The patch this nanobody covers on ApaG, a bacterial protein annotated for cobalt and magnesium efflux, is a stretch of beta strands bordered by loops. Greasy side chains lie exposed on it among polar and charged neighbours. Every structure here, and every gain, loss or tie, is a computational estimate rather than a measurement.

Target sequence: MNNVEIISNIIYLENQSDPSLPLHMFSYNIEIENKLDDSIQLLNRHWEITDGNGVMNIVNGKGVVGLQPIIEQNEKFSYSSFCPIPTEFGIMNGWYEMKTSSGMSFKANIPTINLFTPTSKKN

Starting nanobody: QVQLQESGGGLVQAGGSLRLSCAASGSDLSGDIMGWYRQAPGKQRELVAVIYMGVTILADSVKGRFTISRDNAKNTVYLQMDSLRPEDTAVYYCNANIPGGDEEDYWGQGTQVTVSS

The two are predicted to dock like this:
């Protein structure tokens, strides 16, 4: 069965965007649920952010929001952050590097996040 | 090696003002997402403000009271805190996030802000 479930939600922040720069700001919320029989610790994040011009930016970072949370069996951890892109469309792909309390390391893949401004969806 | 150093914290009465500074050294961070987070005892670290390319985002709890600004020539980010409340008491951390790099986030060591009633 699936052992670590990741759900994402994305919101375009119109009031914090400036198309003339250009800058399109998105907020994303990630929810992580641990369904393993062991506790897990989120150690590192990896993001590949591709904008509508095909430019890919890679983010490697320790933890999330300054934390390396320990998520107990059947518990959830949620956080929000921001992603600026210069185009009306983009894609976020990524994973978290996790470790169980028993010492096993693994990657928890994040479902692809599509970044669409309201205008890009209509046209 | 990028280093972030916060300053400007201290003790202030409710209704007062403080200005926090975060000076960066070791790299030009003008292209980075920079911001302020805070952590009160027994609570999780929370976002206060973010600035990127002149665009700012403020947490709802501080809108209208706090202002974030950036001086790229000095490689410094500021948090102007007005109308301070006891619930603003926390350690405030400066953060830089390099959106195009393979490097980890950079965090300062924090500066204490204490707001007395």
């Amino acid at each position: 069965m699936n052992n670590v479930e990741i759900i994402s939600n994305i919101i375009y922040l119109e009031n914090q965007s400036d198309p003339s720069l250009p800058l399109h700001m998105f907020s994303y919320n990630i929810e992580i649920e641990n369904k393993l029989d062991d506790s897990i610790q989120l150690l590192n994040r990896h993001w590949e952010i591709t904008d509508g011009n095909g430019v890919m930016n890679i983010v490697n970072g320790k933890g999330v929001v300054g934390l390396q949370p320990i998520i107990e069996q059947n518990e959830k951890f949620s956080y929000s952050s921001f992603c600026p892109i210069p185009t009306e469309f983009g894609i976020m792909n990524g994973w978290y590097e996790m470790k169980t309390s028993s010492g096993m390391s693994f990657k928890a893949n994040i479902p692809t996040i599509n970044l669409f401004t309201p205008t890009s969806k209509k046209n | 090696q990028v280093q972030l150093q916060e300053s400007g914290g201290g003790l202030v009465q409710a209704g007062g003002s403080l200005r926090l500074s975060c000076a960066a050294s070791g790299s030009d961070l003008s292209g980075d997402i920079m911001g302020w987070y805070r952590q009160a005892p027994g609570k999780q670290r929370e976002l206060v403000a973010v600035i990127y390319m002149g665009v700012t985002i403020l947490a709802d709890s501080v809108k209208g009271r706090f202002t974030i600004s950036r001086d790229n020539a000095k490689n410094t980010v500021y948090l102007q805190m007005d109308s301070l409340r006891p619930e603003d008491t926390a350690v405030y951390y400066c953060n830089a996030n390099i959106p195009g790099g393979d490097e980890e986030d950079y965090w300062g060591q924090g500066t204490q802000v204490t707001v007395s009633s």

Residues are numbered sequentially along each chain, with no antibody numbering scheme. At the start, the binder's CDR2 loop (V50, Y52, V55, I57) spreads over target Q16, L23, M25, F82 and P84. Binder I33 in CDR1 also meets P84, while framework L47 rests on F82 and W107 on target V65 and G66. In CDR3, D105 forms a salt bridge with target R45. Each mutant is compared with its parent, the best design so far.

## Mutant 1: two CDR3 acids

Is predicted binding stronger or weaker with D102N/E104K?

Result: Weaker, so the parent stays. Binder D102 only grazes target I58 and N60, and E104 grazes N60 and K62. The mutant has no reliable pose from which to read new contacts. Losing two negative charges and adding a positive one near target K62 could be unfavorable, but this pair of swaps cannot show which matters.

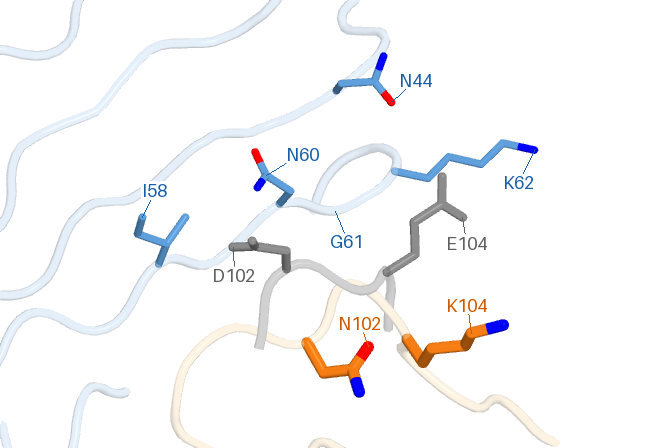
Binder swaps D102N/E104K near target I58, N60 and K62, with old side chains in gray, new ones in orange and target residues in blue. Each close-up shows one of several predicted models, with close polar atoms joined by dashes; the discussion ignores those that don't recur across predictions.

## Mutant 2: moving a glycine

Would dropping G100K/E103G from the panel mean missing a better binder?

Result: Yes, it is predicted to bind better, and it becomes the parent. In CDR3, G100 brushes target N57 and I58, whereas K100 finds no steady partner. Next to target N60, the light touch of E103 gives way to a backbone-to-backbone hydrogen bond from G103. Glycine's flexibility may let the loop settle against that strand, though neither swap is tested alone.

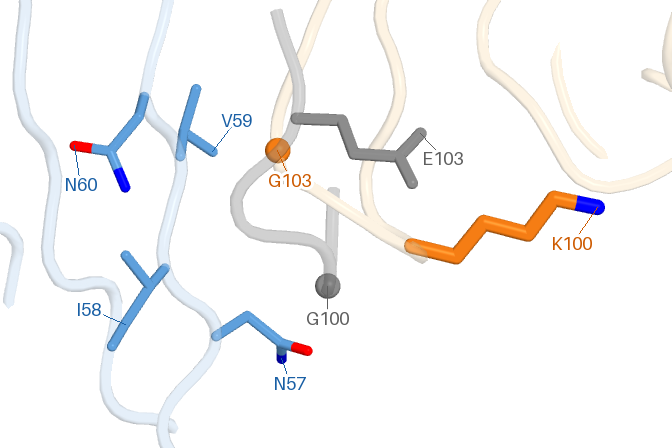
G100K/E103G beside target N57, I58, V59 and N60.

## Mutant 3: the base of CDR3

Does N97L cost anything in predicted binding?

Result: No, binding holds about level, and the parent is kept. Binder N97 sits at the fringe of target R45. Leucine, similar in size but nonpolar, skims both R45 and V59, apparently too lightly to make a difference in this parent.

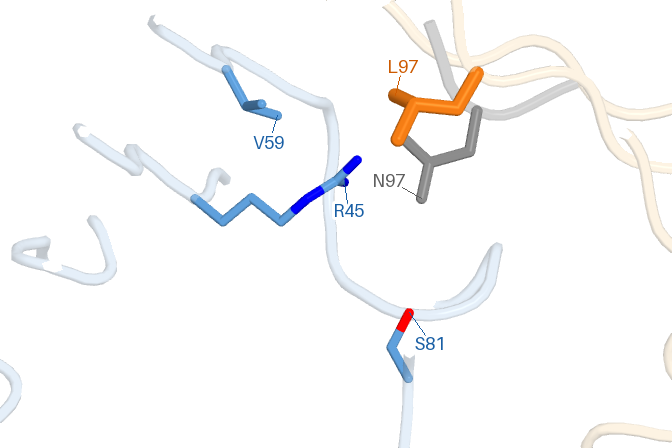
N97L with target R45, V59 and S81.

## Mutant 4: acid to amide

Is D102N on its own a predicted upgrade?

Result: No, a downgrade. D102 in CDR3 makes only glancing contact with target N60, yet the asparagine version cannot be placed confidently. The swap keeps the shape and removes the charge, so the charge may matter to the loop or to longer-range attraction. Direct contacts do not explain the loss.

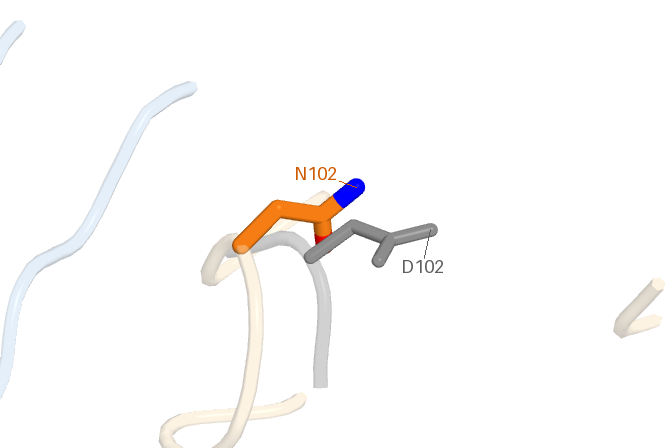
D102N, with no target residue close enough to be drawn.

## Mutant 5: a swap in each of two loops

What's the likely effect of V55A/P99L?

Result: Likely a loss in binding. V55 in CDR2 lies against target Q16 and L23, and P99 in CDR3 just reaches N57. Alanine trims the first contact's side chain, while leucine frees a backbone that proline restrains. With the mutant's pose uncertain, the loss cannot be traced to either.

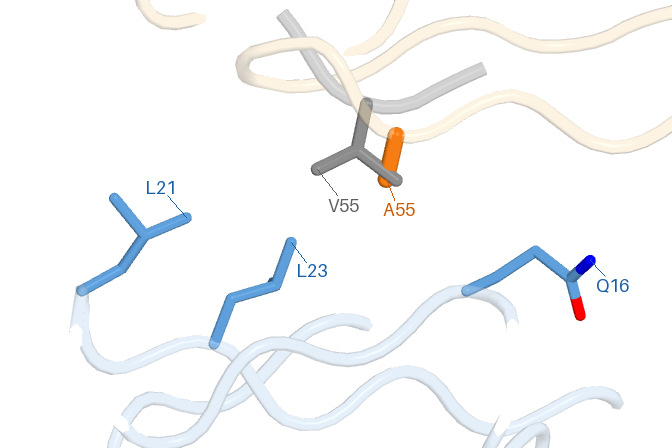
V55A near target Q16, L21 and L23.

## Mutant 6: methionine and aspartate

Which word fits the predicted binding of I57M/G103D, stronger or weaker?

Result: Much weaker. Binder I57 nestles against target Q16, M25 and F82, and G103 holds the backbone bond to N60. No dependable pose emerges for the mutant. A floppier methionine might fit less snugly, and aspartate might restrict the loop, but both are guesses.

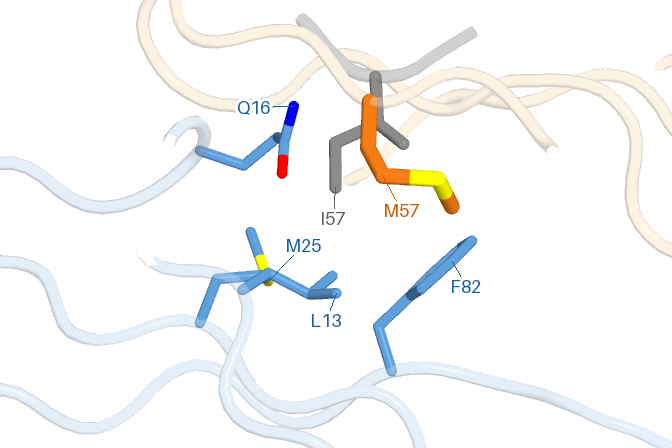
I57M among target L13, Q16, M25 and F82.

## Mutant 7: reshaping the CDR3 tip

If we skip T56K/I98L/D102G/G103L, do we pass up a better binder?

Result: No, predicted binding falls sharply. In the parent, T56 in CDR2 brushes target Q16, I98 has no consistent contact, D102 grazes N60 and G103 bonds to its backbone. The mutant's placement is unresolved. It removes the acid that mutant 4 suggests is useful and replaces the glycine, giving at least two plausible causes.

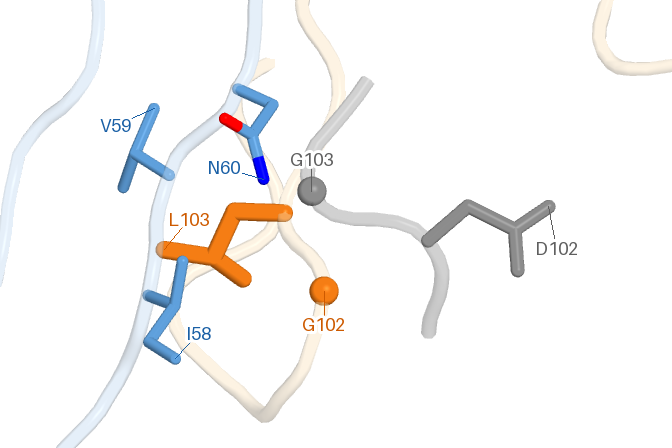
D102G/G103L beside target I58, V59 and N60.

## Mutant 8: smaller side chains

Is there a predicted binding cost to I33V/Y52S?

Result: Yes, a large one. Binder I33 and Y52 both press on target P84, and the tyrosine also covers L23. Shrinking both, and trading an aromatic ring for a small polar group, probably leaves this greasy spot poorly covered. There is no trustworthy pose to confirm it.

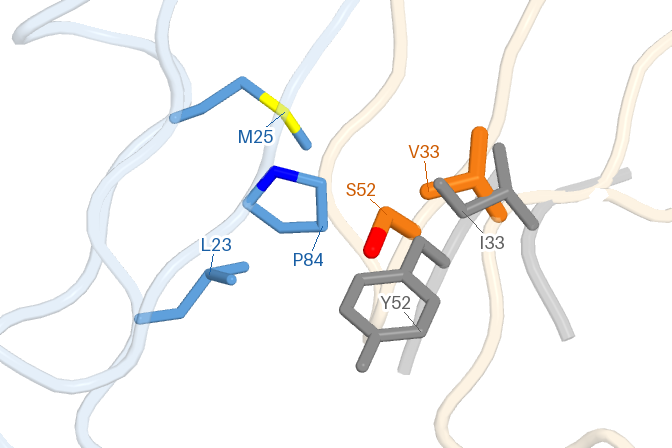
I33V/Y52S with target L23, M25 and P84.

## Mutant 9: all three loops

Does I33L/V55A/I98R/P99L rate as an upgrade?

Result: Yes, a predicted upgrade, and all four swaps carry forward. Binder L33 gives up isoleucine's packing on target P84 and only grazes F82. Meanwhile position 99, which as proline brushed N57, now sets a leucine against P84. A55 has a lighter hold on Q16 and L23 than valine, and position 98 still lacks a steady partner.

The job of covering P84 seems to pass from CDR1 to CDR3. Since V55A/P99L alone loses ground in mutant 5, its effect evidently depends on I33L, I98R or both.

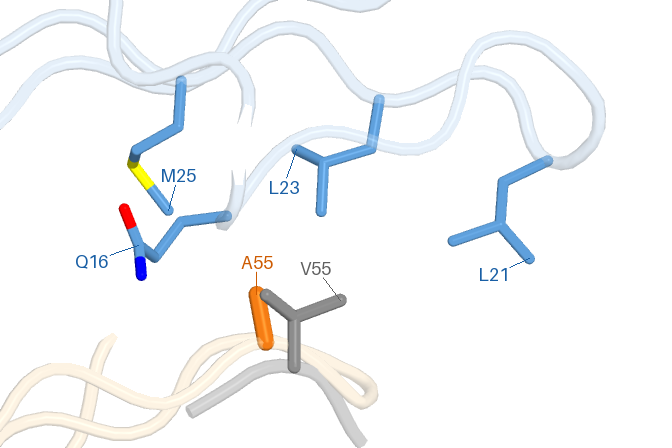
V55A with target Q16, L21, L23 and M25.

## Mutant 10: proline and serines

What should we expect from A55P/G103S/E104D/D105S?

Result: Likely a steep loss in binding. The parent's A55 skims target Q16 and L23, and E104 skims N60. G103 and D105 supply the backbone bond to N60 and the salt bridge to target R45. Serine cannot replace that charge pairing, which may contribute, but the mutant yields no firm pose.

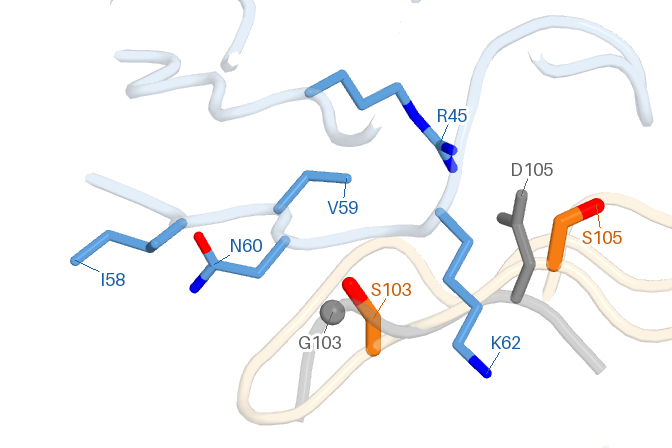
G103S/D105S near target R45, N60 and K62.

## Mutant 11: the edge of CDR2

Is M53R modelled to bind more strongly or more weakly?

Result: Neither; it is about equal and is not adopted. Binder M53 hardly reaches target L21. Arginine lays its long side chain against L21 and hydrogen-bonds to the backbone of P22. These additions bring no clear benefit, perhaps because pinning down a flexible, well-hydrated side chain costs about what it earns.

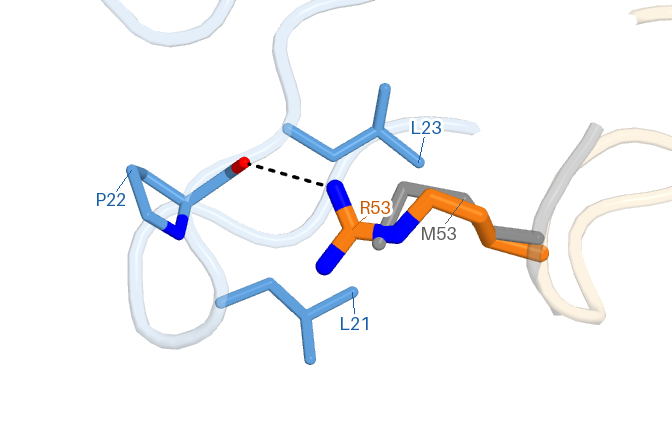
M53R beside target L21, P22 and L23.

## Mutant 12: arginine in CDR3

Would leaving out I57V/G103A/E104R/D105N lose us a better binder?

Result: No, predicted binding drops a long way, and no convincing pose remains. Valine shortens the binder side chain that meets target Q16 and F82. The other swaps alter the glycine bonded to N60, reverse the charge of E104 beside it, and neutralize the partner of target R45. A more positive loop plausibly suits this basic part of the target poorly.

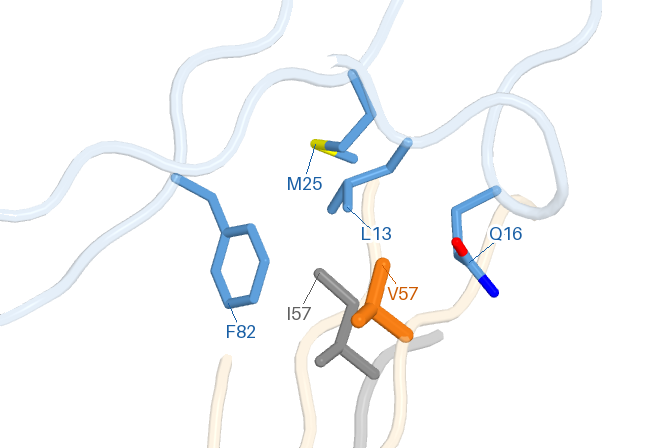
I57V with target L13, Q16, M25 and F82.

## Mutant 13: position 105 alone

Does D105S carry a cost in predicted binding?

Result: Yes, binding weakens. Binder D105 pairs its carboxylate with target R45, whereas the shorter, neutral serine merely brushes R45 and N60. This single swap is good evidence that the salt bridge contributes. The loss is smaller than in mutant 10, so the other swaps there probably add to the damage.

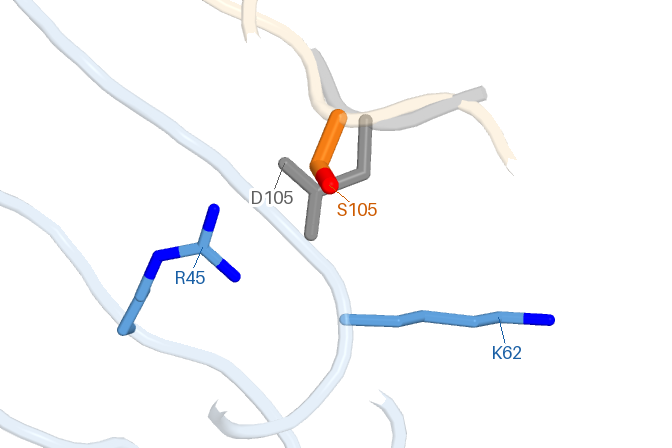
D105S near target R45 and K62.

## Mutant 14: an aromatic in CDR3

Is I57V/G103F/E104A/D105N a step up in predicted binding?

Result: No, a big step down, with the pose left uncertain. As in mutant 12, the swaps hit the binder's packing on target Q16 and F82, its contacts with N60 and its salt bridge to R45. This time no positive charge is added, so the arginine at 104 is not needed for a loss this large.

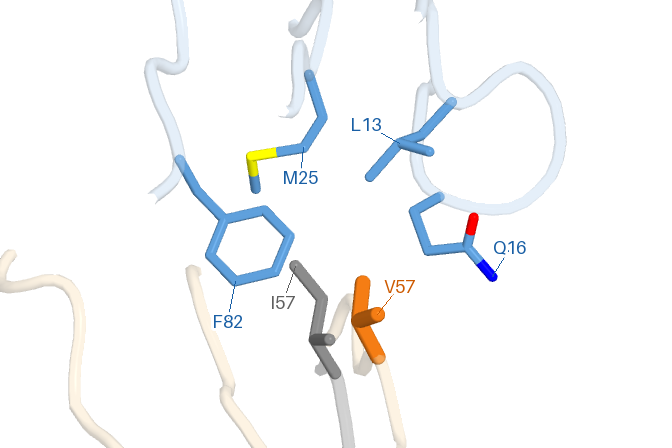
I57V among target L13, Q16, M25 and F82.

## Mutant 15: arginine at 52

What is Y52R likely to do?

Result: Likely a large loss in binding. In this parent, Y52 in CDR2 spans target L23, M25 and P84. Arginine is long enough to reach, but a charge is a poor match for three nonpolar neighbours. That is an inference, since the mutant has no credible pose.

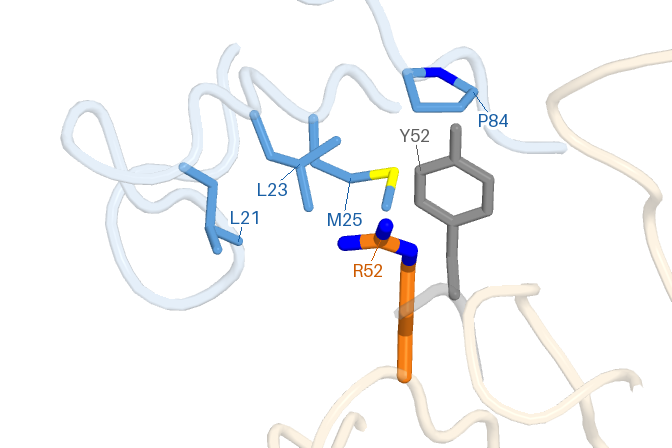
Y52R with target L21, L23, M25 and P84.

## Mutant 16: methionine at 52

Stronger or weaker: how does Y52M fare in the prediction?

Result: Weaker, though less drastically than with arginine. Binder M52 keeps the tyrosine's contacts with target L23 and P84 but loses M25, and neighbouring M53 now leans on L21. Nonpolar character seems enough to hold a pose, while the broad ring covers the patch better.

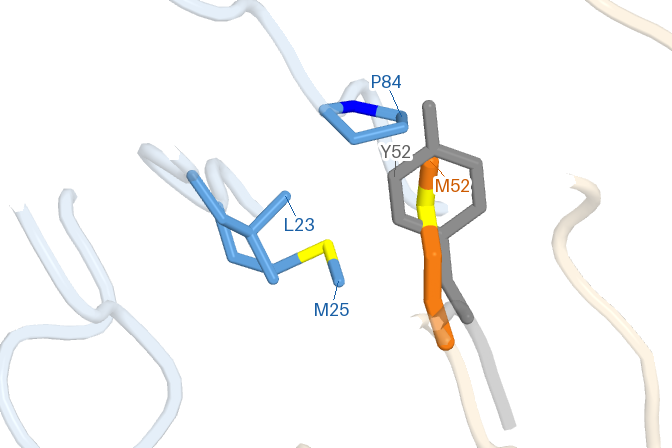
Y52M against target L23, M25 and P84.

## Mutant 17: polar swaps

Would cutting Y52N/M53Q/I57S/N97D mean overlooking a better binder?

Result: No, it is predicted to bind far worse and cannot be placed reliably. Binder Y52 and I57 together cover target Q16, L23, M25, F82 and P84, while M53 grazes L21 and N97 grazes R45 and V59. Small polar replacements at 52 and 57 probably sacrifice much of that packing, though the four effects cannot be separated.

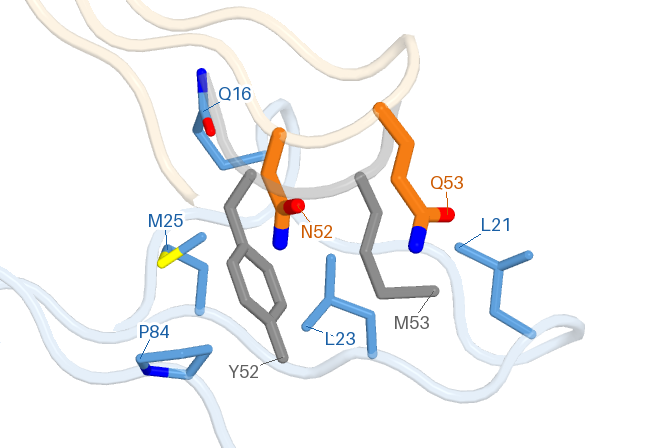
Y52N/M53Q near target Q16, L21, L23, M25 and P84.

## Mutant 18: position 97 in a different parent

Does N97L cost any predicted binding in the current parent?

Result: No, it gains a great deal and becomes the new parent. Where binder N97 only skims target R45 and V59, leucine now packs properly against V59, a natural nonpolar pairing. The same swap is neutral in mutant 3. The four swaps inherited from mutant 9 may position CDR3 so that leucine can make full contact.

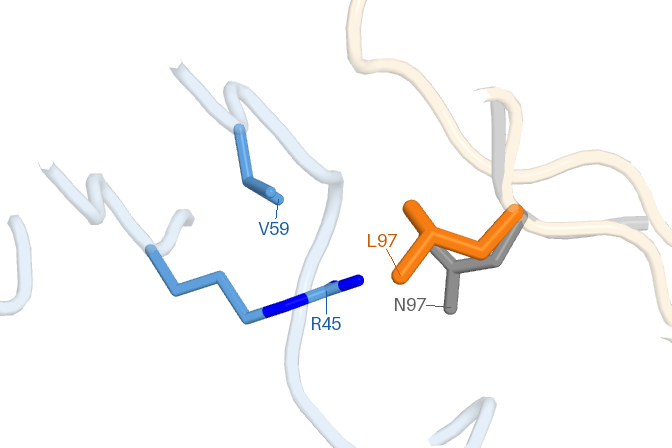
N97L beside target R45 and V59.

## Mutant 19: glutamates and branched side chains

Is Y52V/L97E/E104T/D105E an upgrade in the prediction?

Result: No, a major downgrade, and the parent stays. Binder V52 keeps target M25 but loses L23 and P84. E97 only brushes R45 and V59, giving up leucine's packing, and T104 loses the faint contact with N60. Elsewhere, framework Q44 comes off target L67, and the G103 backbone bond disappears. E105 does preserve the salt bridge to R45, which evidently cannot make up for the rest.

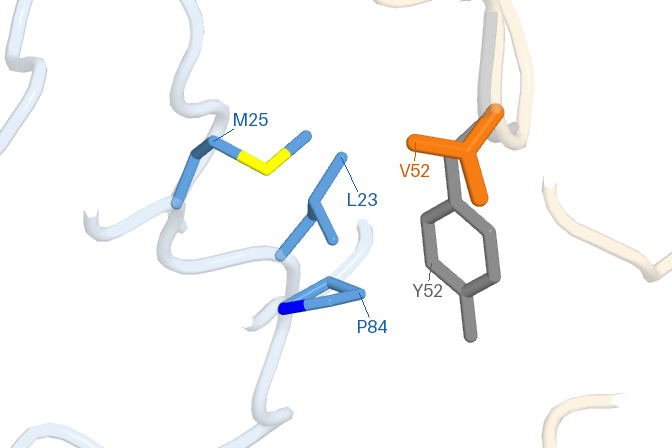
Y52V with target L23, M25 and P84.

## What this target wants

The best design overall is mutant 18, which carries I33L/V55A/N97L/I98R/P99L/G100K/E103G. It is predicted to bind far better than the starting nanobody, with a confidently modelled interface.

Final nanobody: QVQLQESGGGLVQAGGSLRLSCAASGSDLSGDLMGWYRQAPGKQRELVAVIYMGATILADSVKGRFTISRDNAKNTVYLQMDSLRPEDTAVYYCNALRLKGDGEDYWGQGTQVTVSS

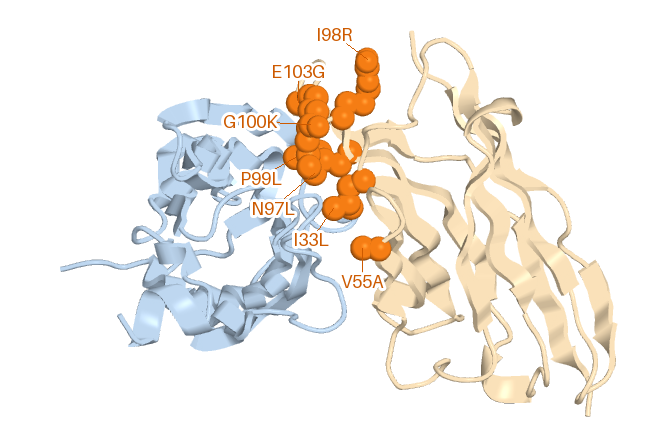
The final complex, with the target in pale blue, the binder in pale orange and side chains that differ from the start as orange spheres.

The predictions favor broad nonpolar coverage. Binder Y52 supplies an aromatic ring across target L23, M25 and P84, and L97 supplies a greasy side chain for V59. Both are backed by single swaps, although L97 pays off only in the later parent. L99 adds cover on P84 and I57 meets Q16 and F82, but their individual worth is less certain.

The framework, left unchanged throughout, completes the footprint. Binder L47 joins CDR2's V50 on target F82, Y37 and W107 meet V65, and the binder's Q44 and R45 lie against L67.

On the polar side, the predictions favor an acid at binder 105 to pair with target R45, and aspartate over asparagine at 102. They also favor keeping G103 with its backbone bond to target N60, although every swap there comes bundled with others.

The changes to avoid are putting a charge or a smaller side chain at 52, making 57 or 97 polar, and neutralizing D102 or D105. Extra contacts at the rim, as with R53, need not help, and a swap that disappoints in one setting can deserve another look once its neighbours change.